# Substitution by substitution: a nanobody against an N-acetyltransferase domain

The starting design is a 112-residue nanobody modelled against an N-acetyltransferase domain-containing protein. Its CDR3 lies along target strands, where binder Val97 and Tyr98 make backbone hydrogen bonds to Asn107, and Asp100 pairs with Arg71. Binder Ala35, Thr50, Trp95 and Val97 gather around Pro61 in a target loop. All structures and binding effects here are computed predictions, not laboratory measurements.

Target: MIKFISADDVLPLRNTILREGRLTLDECRFKGDDGESAFHLGYYAGDELVCVASFHLQQHPEFEGAGYQLRGMATAATYQGKGIGNQLVNFAIVYMRGQKVNYVWCNARKVAAKFYASLGFEIISEEFDIPGIGPHYVMYLKIQ

Starting nanobody, numbered sequentially: EVQLVESGGGLVQAGGSLRLSCVASGITISGHLLAWYRQPPGNERDWVATIKGRSIKYADSVKGRFTVSRDNAKNTLYLQMNSLEPEDTATYYCWDVYIDIWGQGTLVTVSS

This is the structural model for those sequences.
Amino acid sequence: MIKFISADDVLPLRNTILREGRLTLDECRFKGDDGESAFHLGYYAGDELVCVASFHLQQHPEFEGAGYQLRGMATAATYQGKGIGNQLVNFAIVYMRGQKVNYVWCNARKVAAKFYASLGFEIISEEFDIPGIGPHYVMYLKIQ
Amino acid sequence: EVQLVESGGGLVQAGGSLRLSCVASGITISGHLLAWYRQPPGNERDWVATIKGRSIKYADSVKGRFTVSRDNAKNTLYLQMNSLEPEDTATYYCWDVYIDIWGQGTLVTVSS
């Protein structure tokens, strides 16, 4: 079941999945998580929150119009590979289409590029490395 | 550990100049997509300029007056602002788009 959740609710999975549990919860916050137009989604398996993603209204400097940055996409290890992330991002795309949003973009890990490509995202940058995290691309989806 | 720190803001008269610096620590910014944004009082952040490799783009409102440069040896992004106008009053932020880190901002006030 997909729900809109709070900025605080996403922090445990961000830490566990994206930071290997090495940070405090406060250190997992992103600038803009509490922004007026920011929203956060969670996928619940029963009462367990198993997938999260955050969306900040943030124009990419190479594109015009209203754009959302997808940040902090994280799925619990035992629930990965089950299409849960696809469902959550598709829900977000439908929501953003209804809000007259022009595009969504993310800094995608290289190992996740196929996931975003299956949703219609395109690679728009050369590969770049984030120290301690690994290779990435900027990926982009126009919302029509 | 990874930080971007802006400096060089202050009070300046219209027609004056300022040079802003954005110093990166904990990461090398050479080759990154970097941007300057500004937030006027009571308004949203507006794009100012972008640098990617040797390609530099400017917002129409600053073109010809502002110049972006990067000093890779000092790990620093610069914004040279000339012919300042009161409408340029804002907090200026640098953003490393690839690593998704913003600086804390530096305030520029242009008096008439």
């Amino acid at each position: 079941m997909i729900k809109f959740i709070s900025a605080d609710d996403v922090l445990p999975l961000r830490n566990t999945i994206l930071r290997e549990g090495r940070l405090t919860l406060d250190e997992c916050r992103f600038k803009g998580d509490d922004g007026e137009s920011a929203f956060h989604l969670g996928y619940y398996a029963g009462d367990e929150l198993v997938c999260v993603a955050s969306f900040h209204l943030q124009q990419h400097p190479e594109f015009e119009g209203a754009g959302y940055q997808l940040r902090g996409m994280a799925t619990a290890a035992t629930y990965q590979g089950k299409g849960i992330g696809n469902q959550l991002v598709n829900f977000a795309i439908v929501y953003m289409r209804g809000q007259k949003v022009n595009y969504v973009w993310c800094n995608a890990r290289k190992v996740a590029a196929k996931f975003y490509a299956s949703l219609g995202f395109e690679i728009i940058s050369e590969e770049f490395d984030i120290p301690g995290i690994g290779p990435h691309y900027v990926m982009y989806l126009k919302i029509q | 550990e990874v930080q971007l720190v802006e400096s060089g803001g202050g009070l300046v008269q219209a027609g004056g100049s300022l040079r802003l610096s954005c110093v990166a620590s904990g990461i090398t910014i050479s080759g990154h997509l970097l941007a300057w944004y500004r937030q006027p009082p009571g308004n949203e952040r507006d794009w100012v300029a972008t640098i990617k490799g040797r390609s530099i783009k400017y917002a129409d409102s600053v073109k010809g007056r502002f110049t972006v440069s990067r000093d890779n040896a000092k790990n620093t992004l610069y914004l040279q602002m000339n012919s300042l106008e009161p409408e340029d009053t804002a907090t200026y932020y640098c953003w490393d788009v690839y690593i998704d880190i913003w600086g804390q901002g530096t305030l520029v006030t242009v008096s008439s």

Each round modifies the best design so far, the incumbent, and is compared with it.

## Round 1: Ile27Arg and Leu33Phe

Q: What do Ile27Arg and Leu33Phe do in CDR1?

A: The variant scores far below the starting design. Binder Ile27 rests on target Pro131, while Leu33 grazes His60, Pro61 and Glu62. The variant has no reliable pose, so neither the new charge nor the added bulk can be singled out.

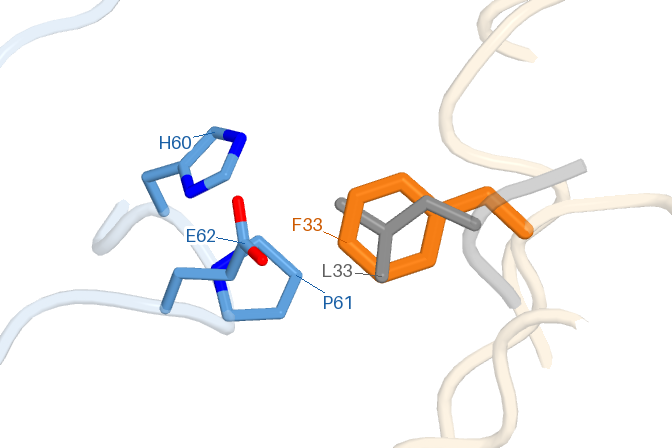
Leu33Phe beside target His60, Pro61 and Glu62, with the old side chain gray, the new one orange and target residues blue. These views use one predicted model apiece and draw its polar contacts as dashes; some don't hold up in repeat predictions, and the text doesn't count them.

## Round 2: Tyr98Ala

Q: What follows from Tyr98Ala in CDR3?

A: It is expected to reduce affinity. Binder Tyr98 lies against target Phe128 and Val138, and with alanine the complex cannot be placed confidently. Alanine can still make backbone hydrogen bonds, so the missing ring is the likely cause.

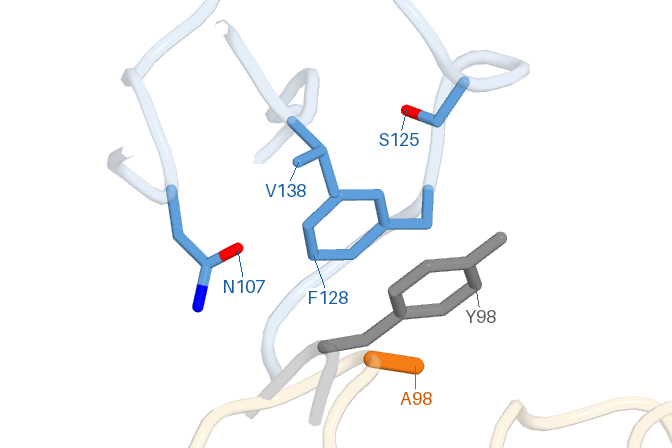
Tyr98Ala with target Asn107, Ser125, Phe128 and Val138.

## Round 3: Leu34Met and Thr50Met

Q: How do Leu34Met in CDR1 and Thr50Met in CDR2 fare?

A: Together they score far above the starting design and become the incumbent. Binder Thr50 touches target Pro61, and the longer methionine also reaches Glu62. Position 34 has no lasting target contact either way. Broader packing at 50 is a plausible explanation, though this round does not isolate it.

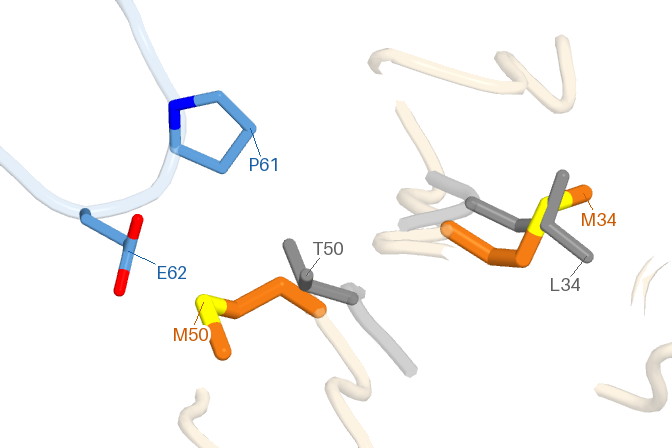
Thr50Met and Leu34Met with target Pro61 and Glu62.

## Round 4: Ala35Met, Val97Asn and Ile99Trp

Q: What happens with Ala35Met in CDR1, plus Val97Asn and Ile99Trp in CDR3?

A: A large drop in affinity is predicted. In the incumbent, Ala35 and Val97 meet target Pro61, Val97 also meets Trp105, and Ile99 only brushes Asp129 and Ile130. No dependable pose emerges. Crowding, or a polar amide on a nonpolar patch, could be responsible.

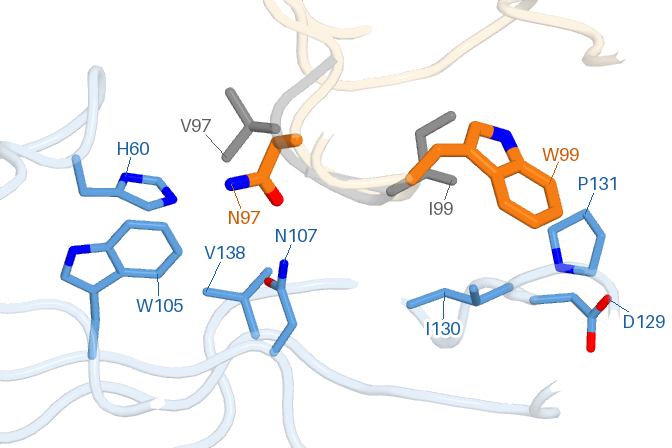
Val97Asn and Ile99Trp laid onto the earlier pose, near target Trp105, Asn107 and Ile130.

## Round 5: Ile27Met and Trp95His

Q: How does Ile27Met in CDR1 combine with Trp95His in CDR3?

A: The pair scores far below the incumbent. Binder Ile27 contacts target Pro131, and Trp95 spans Gln58, Pro61 and Trp105. The smaller, more polar histidine may not fill that space, but the variant's pose is uncertain and both positions change.

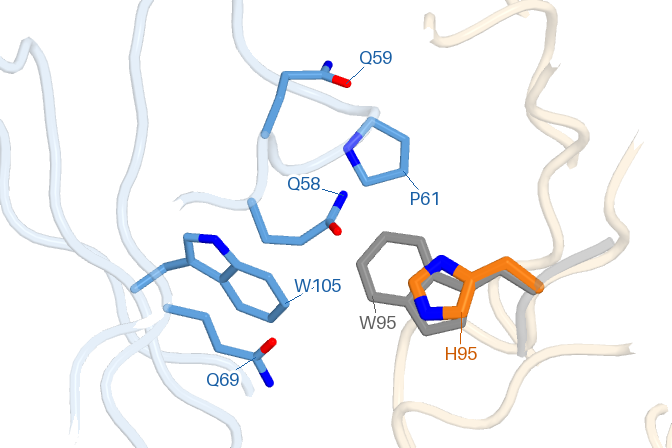
Trp95His laid onto the earlier pose, near target Gln58, Pro61 and Trp105.

## Round 6: Ile99Met

Q: What does Ile99Met do in CDR3?

A: It is expected to enhance affinity and joins the incumbent. Where binder Ile99 skims target Asp129 and Ile130, methionine settles against Ile130 and Pro131. Its flexible, unbranched chain probably reaches this nonpolar surface more easily.

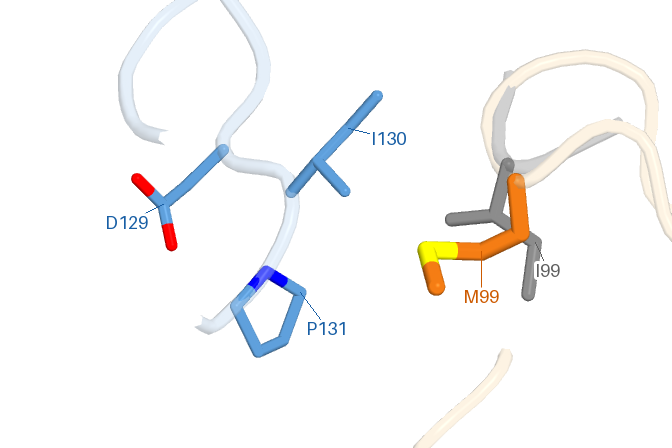
Ile99Met with target Asp129, Ile130 and Pro131.

## Round 7: Trp95Tyr, Tyr98Ile and Met99Leu

Q: How does CDR3 respond to Trp95Tyr, Tyr98Ile and Met99Leu?

A: The variant lands far below the incumbent. Binder position 95 keeps target Trp105 but loses Gln58 and Pro61. Position 98 keeps Phe128 but loses Val138 and the Asn107 bond, while 99 keeps only Ile130. New framework contacts, including binder Tyr93 against target Lys31, apparently cannot offset the thinner CDR3 packing.

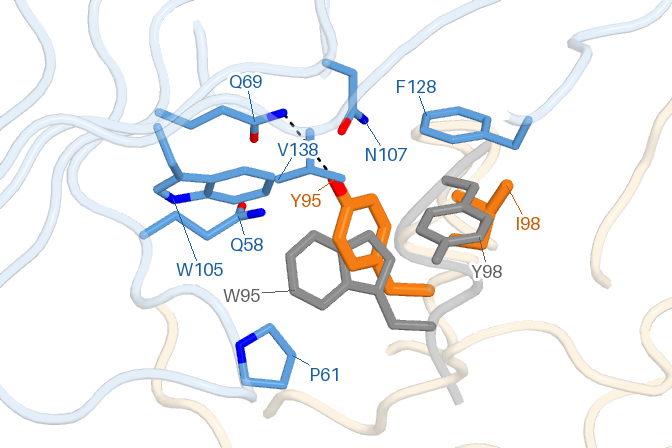
Trp95Tyr and Tyr98Ile with target Gln58, Pro61, Trp105, Phe128 and Val138.

## Round 8: Leu33Glu and Ala35Val

Q: What comes of Leu33Glu and Ala35Val in CDR1?

A: They are expected to reduce affinity sharply. Binder Glu33 hydrogen-bonds to target His60, which leucine only grazes, and Val35 retains alanine's contact with Pro61. However, binder Tyr37 and Trp95 both lose Pro61, and Tyr37 trades a bond to Gln59 for one to Gln58. The fit around the loop seems to shift, at a cost the new bonds do not repay.

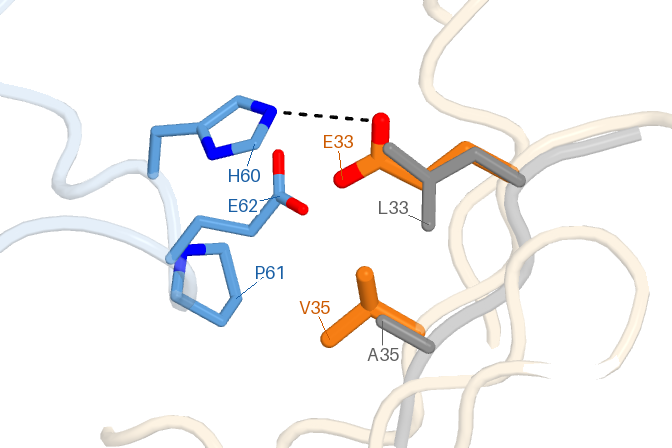
Leu33Glu and Ala35Val with target His60, Pro61 and Glu62.

## Round 9: Leu33Ile and Met99Ile

Q: Where do Leu33Ile in CDR1 and Met99Ile in CDR3 leave the design?

A: It scores far below the incumbent. Binder position 33 still only skirts the target loop, position 99 keeps Ile130 but gives up Pro131, and Tyr37 loses Pro61. Undoing round 6 probably contributes, though Leu33Ile may share the cost.

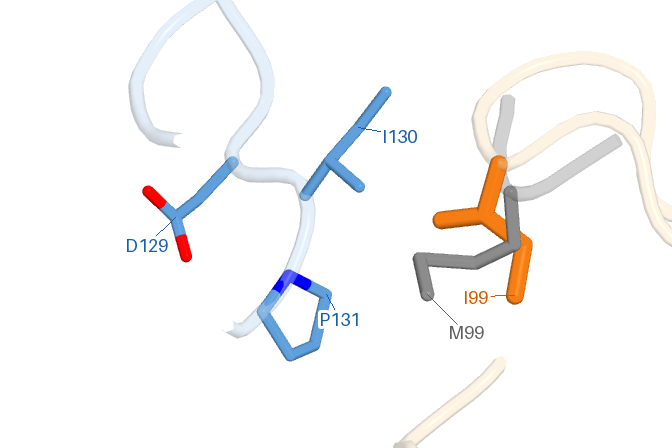
Met99Ile with target Asp129, Ile130 and Pro131.

## Round 10: Trp95Ser, Tyr98Thr and Asp100Asn

Q: What is the effect of Trp95Ser, Tyr98Thr and Asp100Asn in CDR3?

A: Predicted affinity falls steeply. The binder loses the rings that cover target Trp105 and Phe128, along with the charge of Asp100, which hydrogen-bonds to Gln69 and forms a salt bridge with Arg71. The pose is unresolved, and the losses cannot be separated.

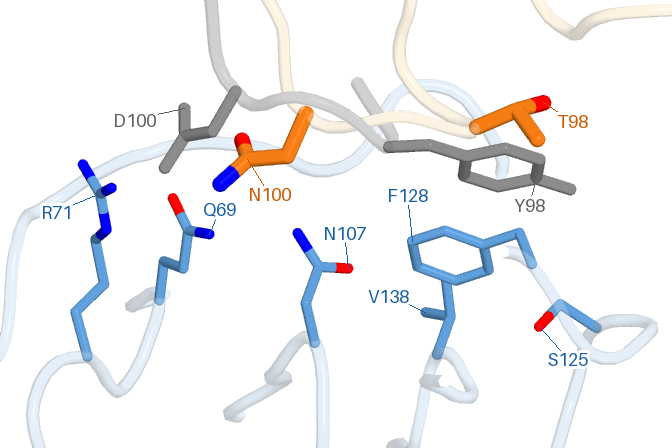
Tyr98Thr and Asp100Asn with target Gln69, Arg71, Phe128 and Val138.

## Round 11: Tyr98Arg

Q: How does Tyr98Arg fare in CDR3?

A: It scores far below the incumbent. The binder's arginine forms a salt bridge with target Glu126 and still touches Phe128, but loses Val138 and the backbone bond to Asn107. Binder Tyr37 and Trp95 also lose Pro61. The charge pair seems a poor substitute for a ring that seats CDR3.

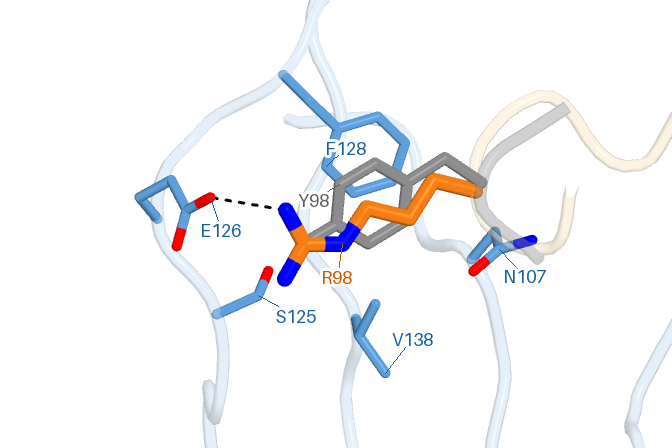
Tyr98Arg with target Asn107, Glu126, Phe128 and Val138.

## Round 12: Met50Tyr

Q: What does Met50Tyr do in CDR2?

A: It scores level with the incumbent, so methionine stays. Both side chains cover target Pro61 and Glu62, suggesting that reach matters more than exact shape. A new bond from binder Lys52 to the target's Ile124 backbone brings no evident benefit.

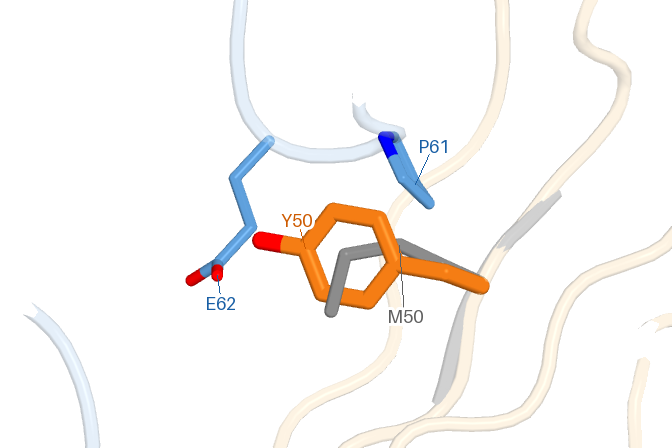
Met50Tyr with target Pro61 and Glu62.

## Round 13: Ile27Trp, Thr28Asn and Met34Leu

Q: What happens when CDR1 takes Ile27Trp, Thr28Asn and Met34Leu?

A: The trio scores above the incumbent and replaces it. By now none of these binder positions holds a steady target contact, before or after substitution, so contacts do not explain the gain. The return to Leu34 does suggest that Met34 was dispensable in round 3.

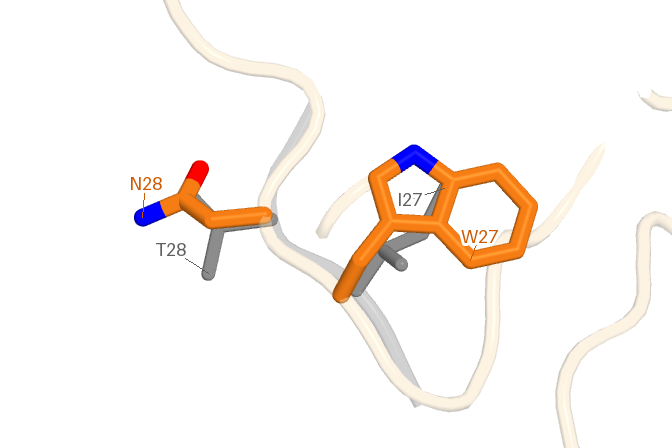
Ile27Trp and Thr28Asn, with no target residue close enough to be drawn.

## Round 14: Tyr98Arg

Q: How does Tyr98Arg behave alongside the new CDR1?

A: It is again expected to reduce affinity greatly. Binder Arg98 pairs with target Glu126 and touches Phe128, giving up Val138 and Asn107. New hydrogen bonds from framework Glu44 to target Ser37 do not appear to compensate.

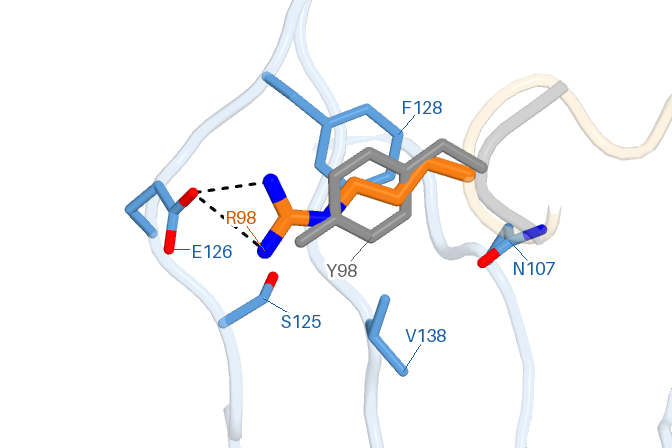
Tyr98Arg with target Asn107, Ser125, Glu126, Phe128 and Val138.

## Round 15: Trp95Tyr

Q: What does Trp95Tyr do by itself in CDR3?

A: It scores far below the incumbent. The binder's tyrosine touches and hydrogen-bonds to target Gln58 but leaves Pro61 and Trp105. The salt bridge from binder Lys52 to target Glu62 also goes. Tryptophan's broader ring system seems necessary to span this site.

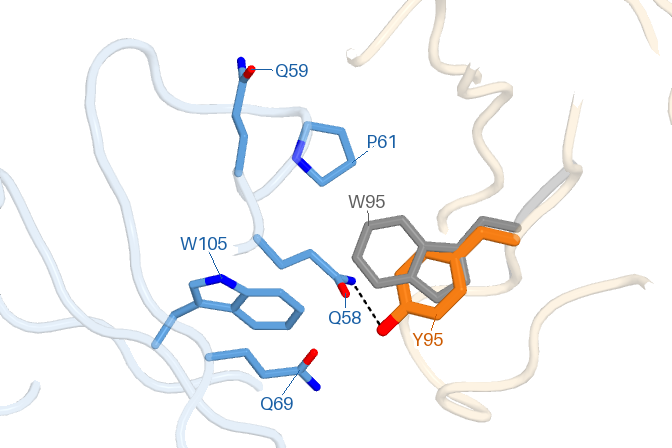
Trp95Tyr with target Gln58, Pro61 and Trp105.

## Round 16: Val97Thr

Q: What results from Val97Thr in CDR3?

A: Predicted affinity is essentially unchanged, and valine stays. The similarly shaped threonine preserves contact with target Pro61 and the backbone bond to Asn107, which may explain the tolerance. Its lost contact with Trp105 and the loss of binder Lys52's salt bridge carry no clear penalty.

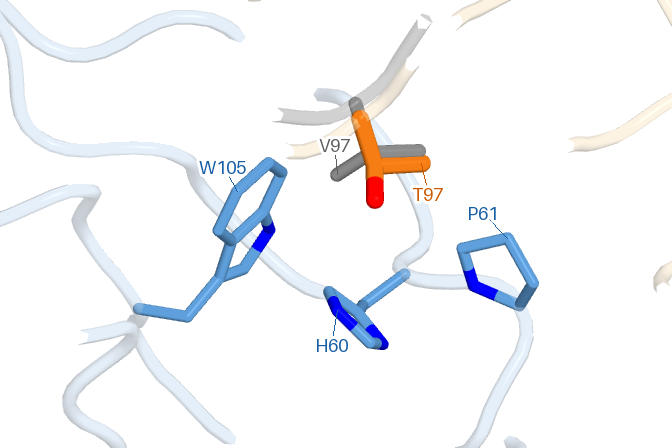
Val97Thr with target His60, Pro61 and Trp105.

## The final design

The best design overall comes from round 13 and carries Ile27Trp, Thr28Asn, Thr50Met and Ile99Met. It scores far above the start, with a confidently predicted interface.

Final nanobody: EVQLVESGGGLVQAGGSLRLSCVASGWNISGHLLAWYRQPPGNERDWVAMIKGRSIKYADSVKGRFTVSRDNAKNTLYLQMNSLEPEDTATYYCWDVYMDIWGQGTLVTVSS

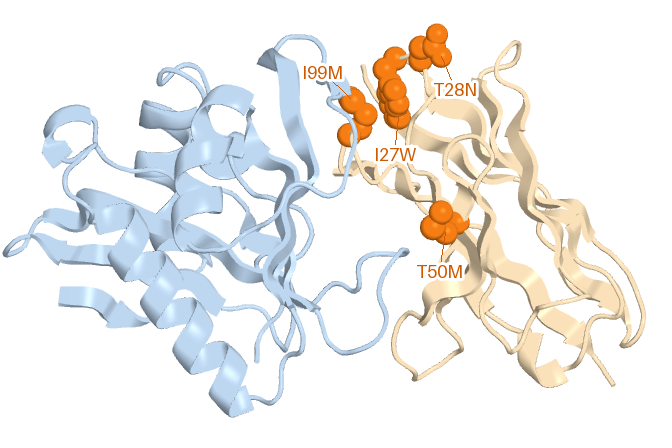
The final complex, with the target pale blue, the binder pale orange and side chains that differ from the start as orange spheres.

## What this target wants

The predictions favor close packing around target Pro61: tryptophan at binder position 95, which also reaches Gln58 and Trp105, methionine or tyrosine at 50, and valine or threonine at 97. Small Ala35 and framework Tyr37 and Trp47 complete that surface.

Along the strands, they favor tyrosine at binder position 98 against target Phe128 and Val138, methionine at 99 against Ile130 and Pro131, and intact backbone bonds to Asn107. Binder Asp100 keeps its salt bridge to Arg71, though it is never tested alone.

They disfavor shrinking the rings at 95 or 98, or trading their packing for a new hydrogen bond or salt bridge. Changes at 33 and 35 also warrant caution, although their costs appear only in combinations.